# An antibody Fv against Bacillales aconitate hydratase

The target is aconitate hydratase from Bacillales, or possibly one domain of it. The site is a mostly helical surface where hydrophobic side chains lie among charged ones.

Target sequence: MIHCSDRQFVHELIVFELAIRTLKYDFSLLPTFKMHRFYAHMLEQFVESLRIEYAICKKLLAKKGIRLAQFVKVDAYFCDVRLVTAGEELTIRYANQALKIAVEELLFKKLKNESLFPKKHL

Starting Fv: VH: QVELVQSGAEVKKPGESLKISCKGSGYTFTFRSIGWVRQAPGKGLEWMGIIFPGNSNTRYSPSFQGQVTISADKSISTAYLQWSSLKASDTAMYYCATEEDYYLDLAYWGQGTLVTVSS VL: DIALTQPASVSGSPGQSITISCTGTSSDIGDDDSVSWYQQHPGKAPKLMIYDDDRRASGVSNRFSGSKSGNTASLTISGLQAEDEADYYCSSIEYRESTYVFGGGTKLTVL

A model of the two together, with the target as the first chain:
Amino acid sequence: MIHCSDRQFVHELIVFELAIRTLKYDFSLLPTFKMHRFYAHMLEQFVESLRIEYAICKKLLAKKGIRLAQFVKVDAYFCDVRLVTAGEELTIRYANQALKIAVEELLFKKLKNESLFPKKHL
Amino acid sequence: QVELVQSGAEVKKPGESLKISCKGSGYTFTFRSIGWVRQAPGKGLEWMGIIFPGNSNTRYSPSFQGQVTISADKSISTAYLQWSSLKASDTAMYYCATEEDYYLDLAYWGQGTLVTVSS
Amino acid sequence: DIALTQPASVSGSPGQSITISCTGTSSDIGDDDSVSWYQQHPGKAPKLMIYDDDRRASGVSNRFSGSKSGNTASLTISGLQAEDEADYYCSSIEYRESTYVFGGGTKLTVL
């Protein structure tokens, strides 16, 4: 069972994982585009900006015995996200569109903060 | 399959420059970091530093800051370790390594490059 | 203070279990740091065995297990075999600065 205080971190891990997987997949398709070198540079920047936060989120949850195991397609509208926790396995059902929106929101937030330039320390 | 292939062994004299290479294949080069590790003869592993080829960010171990230069050319999927002036104490095996899907562990290692510096 | 201390050597007989310790100074092995373990046979590149404190790398036997408590990480090898004779290194990874440190290494001898 996942504590309420950890549910947001679990959601963030899921969104980070999916964002990185999606960007890597899209990167593999870029050679068919005329401006592929430009797009590749942009995607490389986004992937790098997410990897550190993803690693920190993974480590935080791993210290609580929580790790992401699998995304399982249910149908055109839903997927199941399987987690492994100390003493149990847990499945969270997500609407595919909700995950897509969450990933898009994360990427747009990164675009505003990064602007393809080094992130300022605050 | 992820593979790192390093340049061949080098025999040099003190004061000479050197640039050794590490070419990655079987993965998207800019999505994984490249770390450099030194091992002097009969000694332990020493982390030298890391580069993120996607944005060229580098981090150095304090022991190696200013002693070497780490760089990459993403157009040919190659990372480099470079000295401007070699010392006899630079005699060692040098490994490059990369992570699985994270930059956090050194899951894949090159075969090593032996650098010998003697007069 | 970024040093990881390992015993210089450990030994065991075939079939026994042995434990190799890795102790940090100050905050090098805290709750926020990730510990990995590497095996190195003579003349070979190191091989990742354990990452994130206690997770086995792909293809690594379940005879190898990792743990971390406080400022000390441990690698345990059960059912010791002759091929386990090698040097073993711990490392600590600080994620925000993307920096590593290796321990001094432990030579495992199988008697």
């Amino acid at each position: 069972m996942i504590h309420c205080s950890d549910r947001q971190f679990v959601h963030e891990l899921i969104v980070f994982e999916l964002a990185i997987r999606t960007l890597k997949y899209d990167f593999s398709l870029l050679p068919t585009f005329k401006m592929h070198r430009f797009y590749a540079h942009m995607l490389e920047q986004f992937v790098e900006s997410l990897r550190i936060e993803y690693a920190i989120c993974k480590k935080l949850l791993a210290k609580k015995g929580i790790r992401l195991a699998q995304f399982v397609k249910v149908d055109a509208y839903f997927c199941d996200v399987r987690l492994v926790t100390a003493g149990e396995e847990l499945t969270i059902r997500y609407a595919n569109q909700a995950l897509k929106i969450a990933v898009e929101e994360l990427l747009f937030k990164k675009l505003k903060n990064e602007s393809l330039f080094p992130k300022k320390h605050l | 399959q992820v593979e790192l292939v390093q340049s061949g062994a080098e025999v040099k004299k003190p004061g000479e420059s050197l640039k050794i290479s590490c070419k990655g294949s079987g993965y998207t080069f800019t999505f994984r970091s490249i770390g450099w590790v030194r091992q002097a003869p009969g000694k332990g592993l020493e982390w030298m530093g890391i580069i993120f080829p996607g944005n060229s960010n580098t981090r150095y171990s304090p022991s190696f800051q200013g002693q070497v230069t780490i760089s990459a050319d993403k157009s040919i999927s190659t990372a480099y370790l470079q000295w401007s002036s070699l010392k006899a104490s630079d005699t060692a095996m040098y490994y490059c390594a990369t992570e699985e899907d994270y930059y956090l562990d050194l899951a894949y290692w090159g075969q090593g490059t032996l650098v010998t510096v003697s007069s | 203070d970024i040093a990881l201390t390992q015993p210089a050597s450990v030994s065991g007989s075939p079939g026994q279990s042995i434990t190799i310790s890795c102790t940090g100074t100050s905050s090098d092995i805290g709750d926020d740091d990730s510990v990995s373990w590497y095996q190195q046979h003579p003349g070979k590149a190191p091989k990742l065995m354990i990452y994130d404190d206690d997770r086995r790398a792909s293809g690594v036997s379940n005879r190898f297990s990792g743990s971390k408590s406080g400022n000390t990480a441990s690698l345990t090898i059960s059912g010791l075999q002759a091929e386990d004779e090698a040097d073993y290194y711990c490392s600590s990874i600080e994620y925000r600065e993307s920096t590593y440190v290796f321990g001094g290494g432990t030579k495992l001898t199988v008697l």

Every structure and effect described here is computed, and none rests on a binding measurement. Numbering is sequential along each chain, and each round modifies the working design, the best variant so far.

## CDR-H1, CDR-H3 and the light-chain loops

Q: What does heavy-chain Phe31→Met/Tyr102→Phe do to the starting design?

A: It is expected to hurt. Phe31 in CDR-H1 lies against target Lys24, Phe27 and Val47, with a backbone hydrogen bond to Arg51, while Tyr102 in CDR-H3 meets target Tyr54 and Lys58. The variant cannot be placed reliably, and neither substitution can be blamed alone.

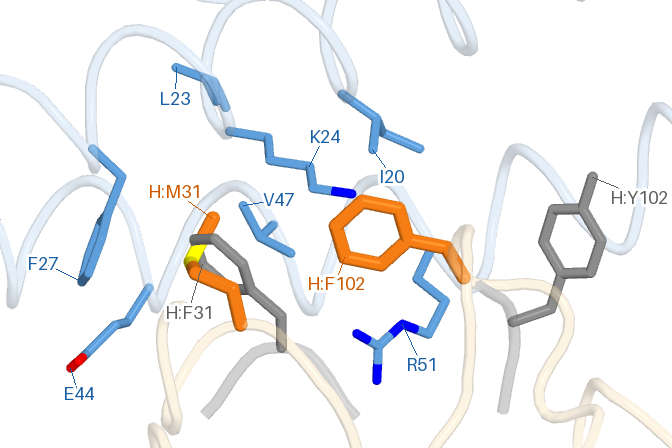
Heavy-chain Phe31→Met/Tyr102→Phe, old side chains in gray and new in orange, with target Ile20, Leu23, Lys24, Phe27, Glu44, Val47 and Arg51 in blue. Each close-up shows one of several predicted models, with close polar atoms joined by dashes; the text goes by what most predictions agree on, which may be fewer bonds.

Q: How does light-chain Asp31→His/Tyr95→Trp/Arg96→Met fare?

A: It underperforms in silico. Asp31 in CDR-L1 originally contacts target Lys63. In CDR-L3, Tyr95 covers target Ala55, Ile56 and Lys59, and Arg96 leans on target Ile56. Tryptophan may be too bulky here, but there is no dependable pose to confirm it.

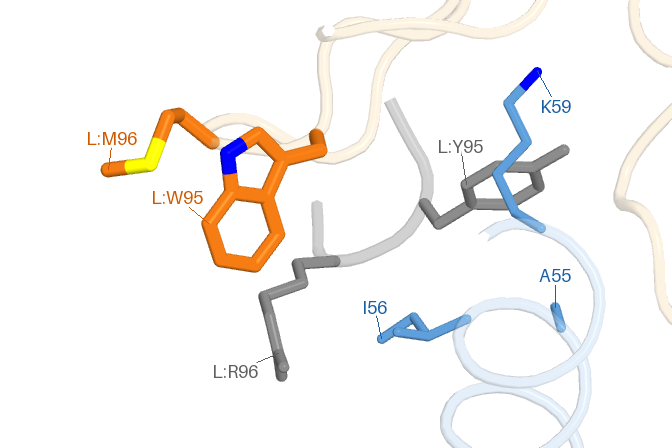
Light-chain Tyr95→Trp/Arg96→Met, overlaid on the earlier pose beside target Ala55, Ile56 and Lys59.

Q: What about light-chain Asp53→Tyr/Arg96→Met?

A: The pair is predicted to be harmful. It removes the CDR-L2 carboxylate that forms a salt bridge with target Lys59 and changes the side chain resting on target Ile56. Losing the bridge is a plausible cause, though the new geometry is uncertain.

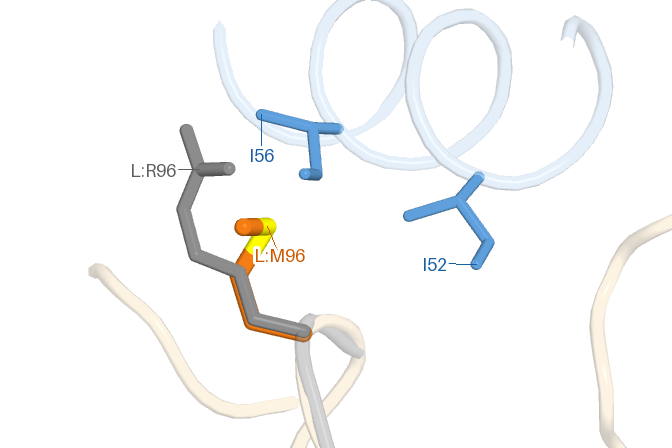
Light-chain Arg96→Met, overlaid on the earlier pose beside target Ile52 and Ile56.

Q: What follows from heavy-chain Leu104→Asp?

A: The variant is inferior by the score, so the starting design stays. This CDR-H3 leucine has no persistent target contact, and the aspartate variant yields no trustworthy pose. The contacts leave the result unexplained.

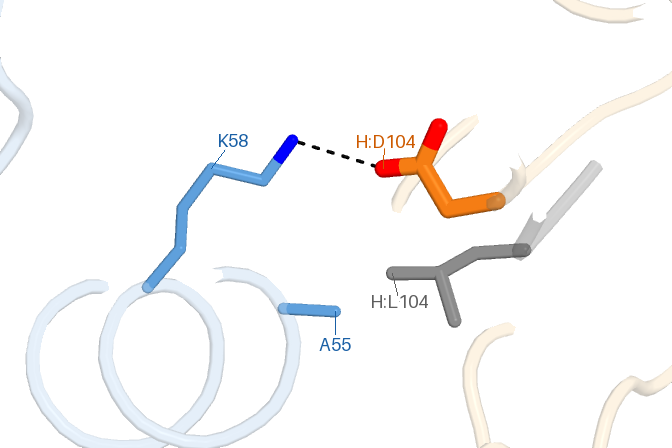
Heavy-chain Leu104→Asp with target Ala55 and Lys58.

## The light chain around target Lys59

Q: Does light-chain Tyr95→Phe make a difference?

A: It is expected to help, and it enters the working design. The ring stays against target Ala55 and Lys59, although the Ile56 contact drops out in this model. Only a hydroxyl is removed, which suggests that this largely nonpolar patch prefers a plain ring.

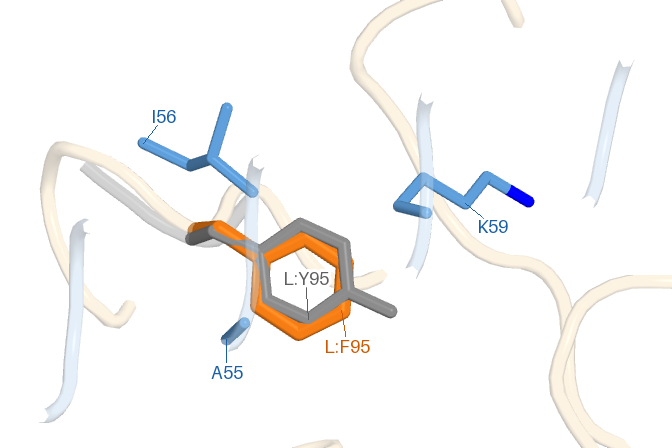
Light-chain Tyr95→Phe with target Ala55, Ile56 and Lys59.

Q: What happens with light-chain Asp32→Gln/Asp52→Lys?

A: It is expected to reduce affinity sharply. Asp32 only grazes target Lys63, but Asp52 forms a salt bridge with target Lys59. No convincing pose emerges. Removing acids and adding a lysine beside these target lysines probably trades attraction for repulsion.

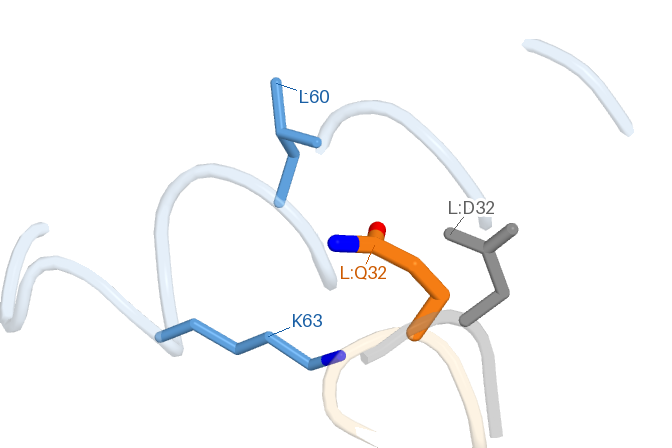
Light-chain Asp32→Gln, overlaid on the earlier pose beside target Leu60 and Lys63.

## CDR-H1 and the CDR3 loops

Q: How does heavy-chain Phe31→Ile do?

A: It is predicted to be very harmful. The variant's placement is unresolved, but this single substitution isolates the position. A shorter, branched side chain probably cannot replace the flat ring against target Lys24, Phe27 and Val47, despite being hydrophobic too.

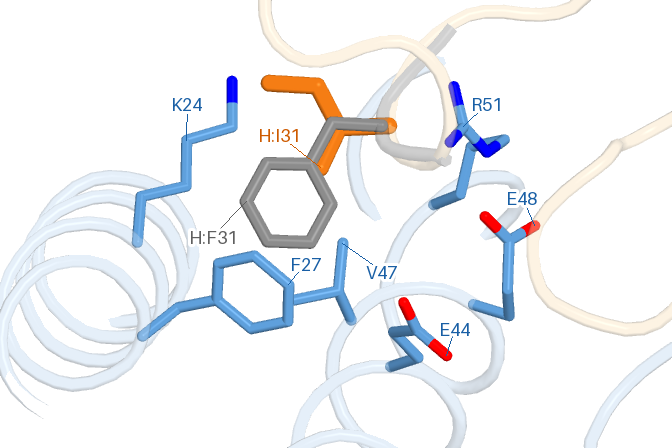
Heavy-chain Phe31→Ile, overlaid on the earlier pose beside target Lys24, Phe27, Glu44, Val47, Glu48 and Arg51.

Q: What of heavy-chain Tyr103→Asp/light-chain Glu97→Lys?

A: The pair outperforms the working design in silico, and both are kept. Position 103 gives up its packing against target Lys58, and position 97 has no lasting contact before or after. Elsewhere, heavy-chain Tyr102 gains contact with target Val47. The benefit may be indirect, since the substituted residues' own contacts do not explain it.

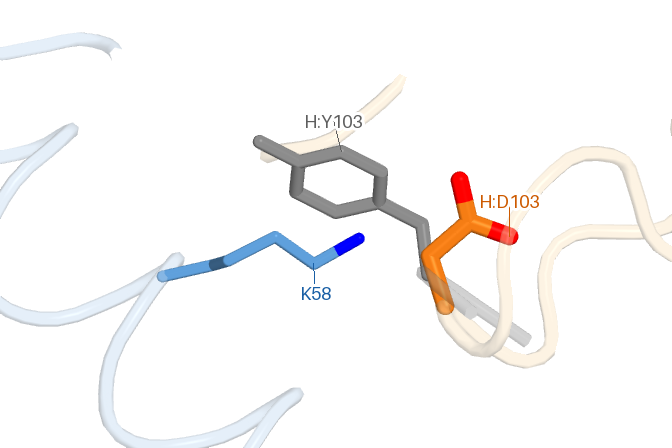
Heavy-chain Tyr103→Asp with target Lys58.

Q: Where does heavy-chain Asp101→Ile/light-chain Phe95→Trp lead?

A: It is expected to hurt badly. Asp101 holds target Lys58 through a salt bridge and a backbone hydrogen bond, and isoleucine cannot supply the charge. Tryptophan may also crowd target Ala55, Ile56 and Lys59, where Phe95 now sits. The pose is uncertain, and the two effects cannot be separated.

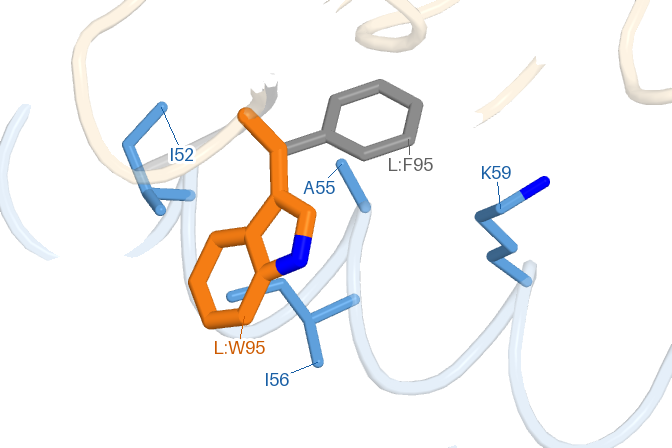
Light-chain Phe95→Trp, overlaid on the earlier pose beside target Ile52, Ala55, Ile56 and Lys59.

## The loops along the target helix bearing Glu48 and Arg51

Q: How does heavy-chain Gly54→Glu/light-chain Phe95→Leu compare?

A: It is far inferior by the score. Leu95 keeps the ring's target neighbours, and heavy-chain Tyr102 gains contacts with target Lys24. In CDR-H2, however, position 54 loses its backbone hydrogen bond to target Gln45 and puts a glutamate against target Glu44. Charge repulsion may be responsible, though losing the aromatic ring could also matter.

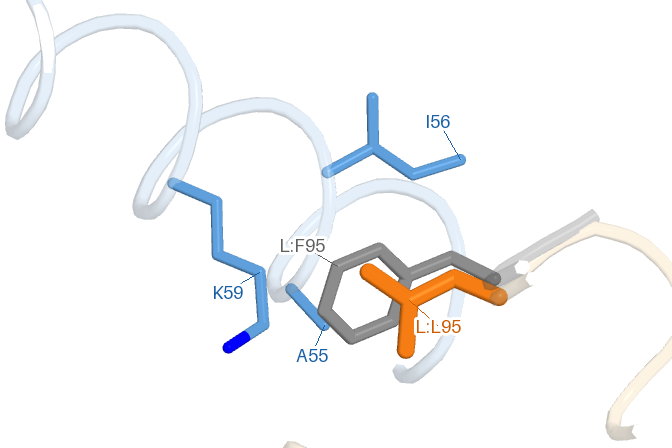
Light-chain Phe95→Leu with target Ala55, Ile56 and Lys59.

Q: What comes of heavy-chain Phe52→Asn/light-chain Ser98→Leu?

A: This round is expected to enhance affinity, and both substitutions carry forward. Where Phe52 lay against target Arg51, Asn52 hydrogen-bonds to target Glu48. Ser98 only brushed target Ile52, whereas Leu98 packs against both Ile52 and Glu48. An amide suits the acid and a leucine suits the isoleucine, so either may contribute.

The pose also shifts. In the heavy chain, Phe31 reaches target Leu23, the Glu100 backbone bonds to target Arg51, and Asp101 meets target Lys24. Phe31 and Asp101 lose their backbone bonds to target Arg51 and Lys58 respectively, and Asn55 stops packing against target Glu48.

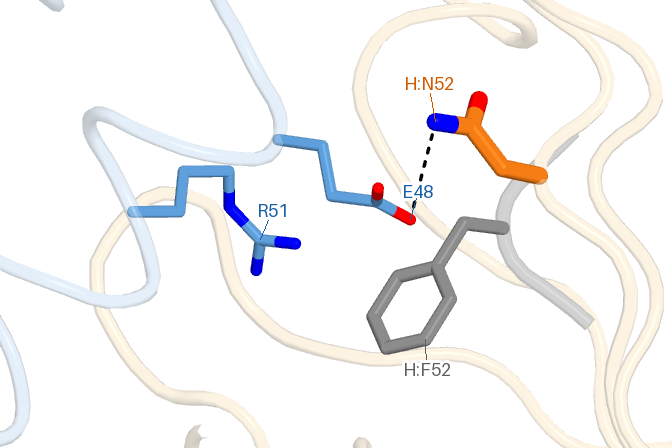
Heavy-chain Phe52→Asn with target Glu48 and Arg51.

Q: And heavy-chain Tyr102→Phe/Asp103→Tyr together with light-chain Gly30→Gln?

A: The combination is superior by the score and becomes the working design. Phe102 retains the tyrosine's contacts with target Glu17, Ile20, Arg21, Tyr54 and Lys58. The restored Tyr103 keeps a backbone bond to target Arg51 but forfeits the aspartate's salt bridge with Lys58. Gln30 makes no stable contact, where glycine skimmed target Lys59.

Heavy-chain Phe31 regains its backbone bond to target Arg51, while light-chain Arg96 loses a salt bridge with target Glu53. These mixed changes point to no single cause.

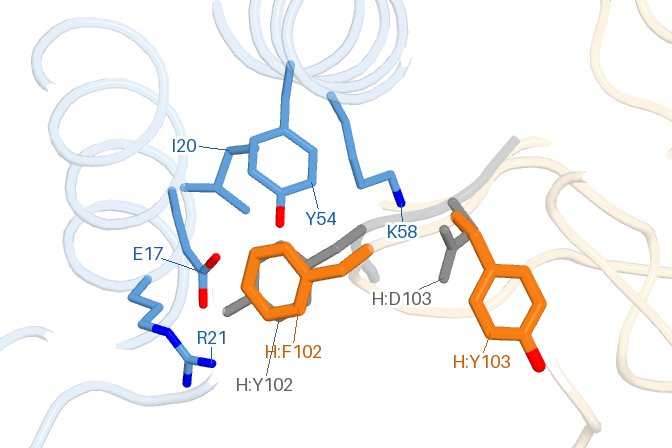
Heavy-chain Tyr102→Phe/Asp103→Tyr with target Glu17, Ile20, Arg21, Tyr54 and Lys58.

Q: What is the effect of heavy-chain Asn52→Ser/Leu104→Ile?

A: It underperforms by a wide margin in silico. Ser52 still hydrogen-bonds to target Glu48 but no longer packs against it, and Ile104 hardly reaches target Arg51, where leucine rested. Heavy-chain Asn57 and Tyr103 lose their respective bonds to those same residues, although Phe31 gains contact with target Glu44. Even conservative changes appear to loosen this network.

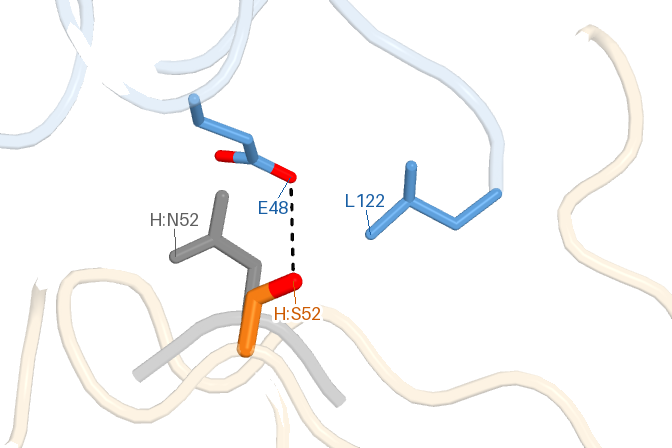
Heavy-chain Asn52→Ser with target Glu48 and Leu122.

Q: How does heavy-chain Phe31→Tyr/Asn52→Val/Glu99→Pro turn out?

A: It is expected to reduce affinity greatly. Tyr31 adds packing against target Ile20 and a hydrogen bond to its backbone, but loses the bond to Arg51. Val52 touches target Glu48 without hydrogen bonding, and Pro99 gives up the salt bridge with target Arg51. Heavy-chain Gly54 also loses its bond to target Gln45, and Leu104 its contact with target Arg51. The lost polar interactions probably outweigh the gains.

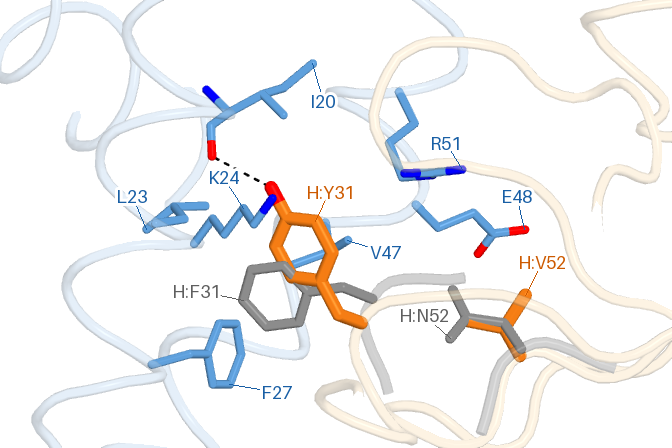
Heavy-chain Phe31→Tyr/Asn52→Val with target Ile20, Leu23, Lys24, Phe27, Val47, Glu48 and Arg51.

Q: What does heavy-chain Phe102→His/light-chain Leu98→Met bring?

A: It is predicted to be harmful. His102 keeps the backbone bond to target Lys58 but loses the packing against Glu17, Ile20, Arg21 and Tyr54. Met98 holds target Ile52 but not Glu48. Heavy-chain Leu104 gains target Ile52, while heavy-chain Asp101 and light-chain Phe95 stop packing against target Lys24 and Lys59 respectively. Thinner packing overall is the likely cost.

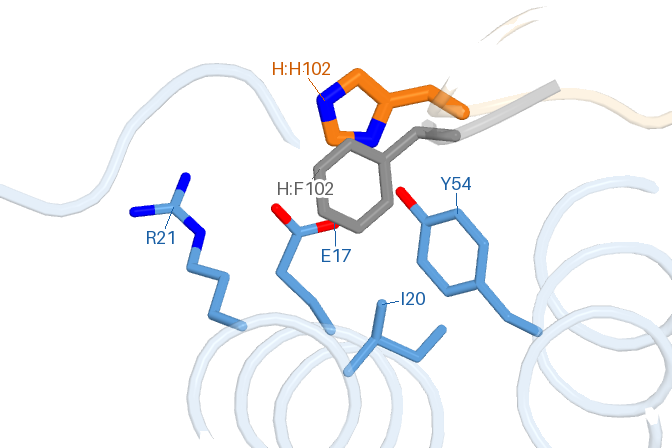
Heavy-chain Phe102→His with target Glu17, Ile20, Arg21 and Tyr54.

## The whole interface

The best design comes from round twelve and far outperforms the start in silico, with a confidently predicted interface. It carries heavy-chain Phe52→Asn/Tyr102→Phe and light-chain Gly30→Gln/Tyr95→Phe/Glu97→Lys/Ser98→Leu.

Final Fv: VH: QVELVQSGAEVKKPGESLKISCKGSGYTFTFRSIGWVRQAPGKGLEWMGIINPGNSNTRYSPSFQGQVTISADKSISTAYLQWSSLKASDTAMYYCATEEDFYLDLAYWGQGTLVTVSS VL: DIALTQPASVSGSPGQSITISCTGTSSDIQDDDSVSWYQQHPGKAPKLMIYDDDRRASGVSNRFSGSKSGNTASLTISGLQAEDEADYYCSSIEFRKLTYVFGGGTKLTVL

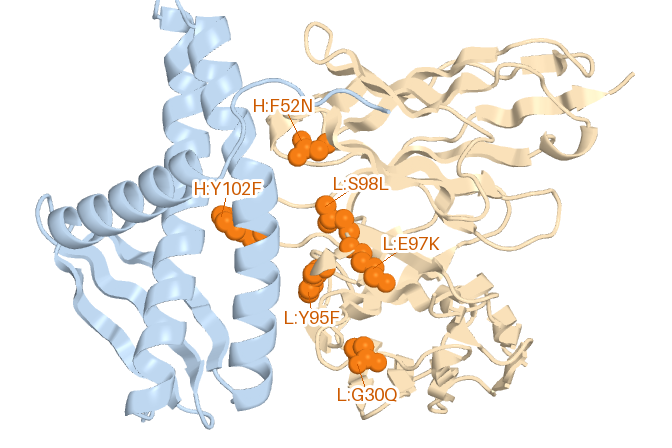
The final complex, with the target in pale blue, the binder in pale orange and side chains that differ from the start as orange spheres.

On the heavy chain, the predictions favor phenylalanine at 31, against target Leu23, Lys24, Phe27 and Val47, and a phenyl ring at 102, beside target Ile20 and Tyr54. They also favor a polar network, with Asn52 bonded to target Glu48, Glu99 paired with target Arg51 and Asp101 with target Lys24, supported by Gly54 and Leu104.

On the light chain, they favor Phe95 and Leu98 over the target's hydrophobic Ile52, Ala55 and Ile56, with aspartates at 52 and 53 facing target Lys58 and Lys59. The evidence is cleanest for heavy-chain Phe31 and Leu104 and light-chain Phe95, since the other preferences rest on combined substitutions.

By these predictions, a binder should avoid replacing the ring at heavy-chain 31, putting an acid at heavy-chain 54 or 104, enlarging light-chain 95 to tryptophan, or stripping the light-chain acids that face the target's lysines.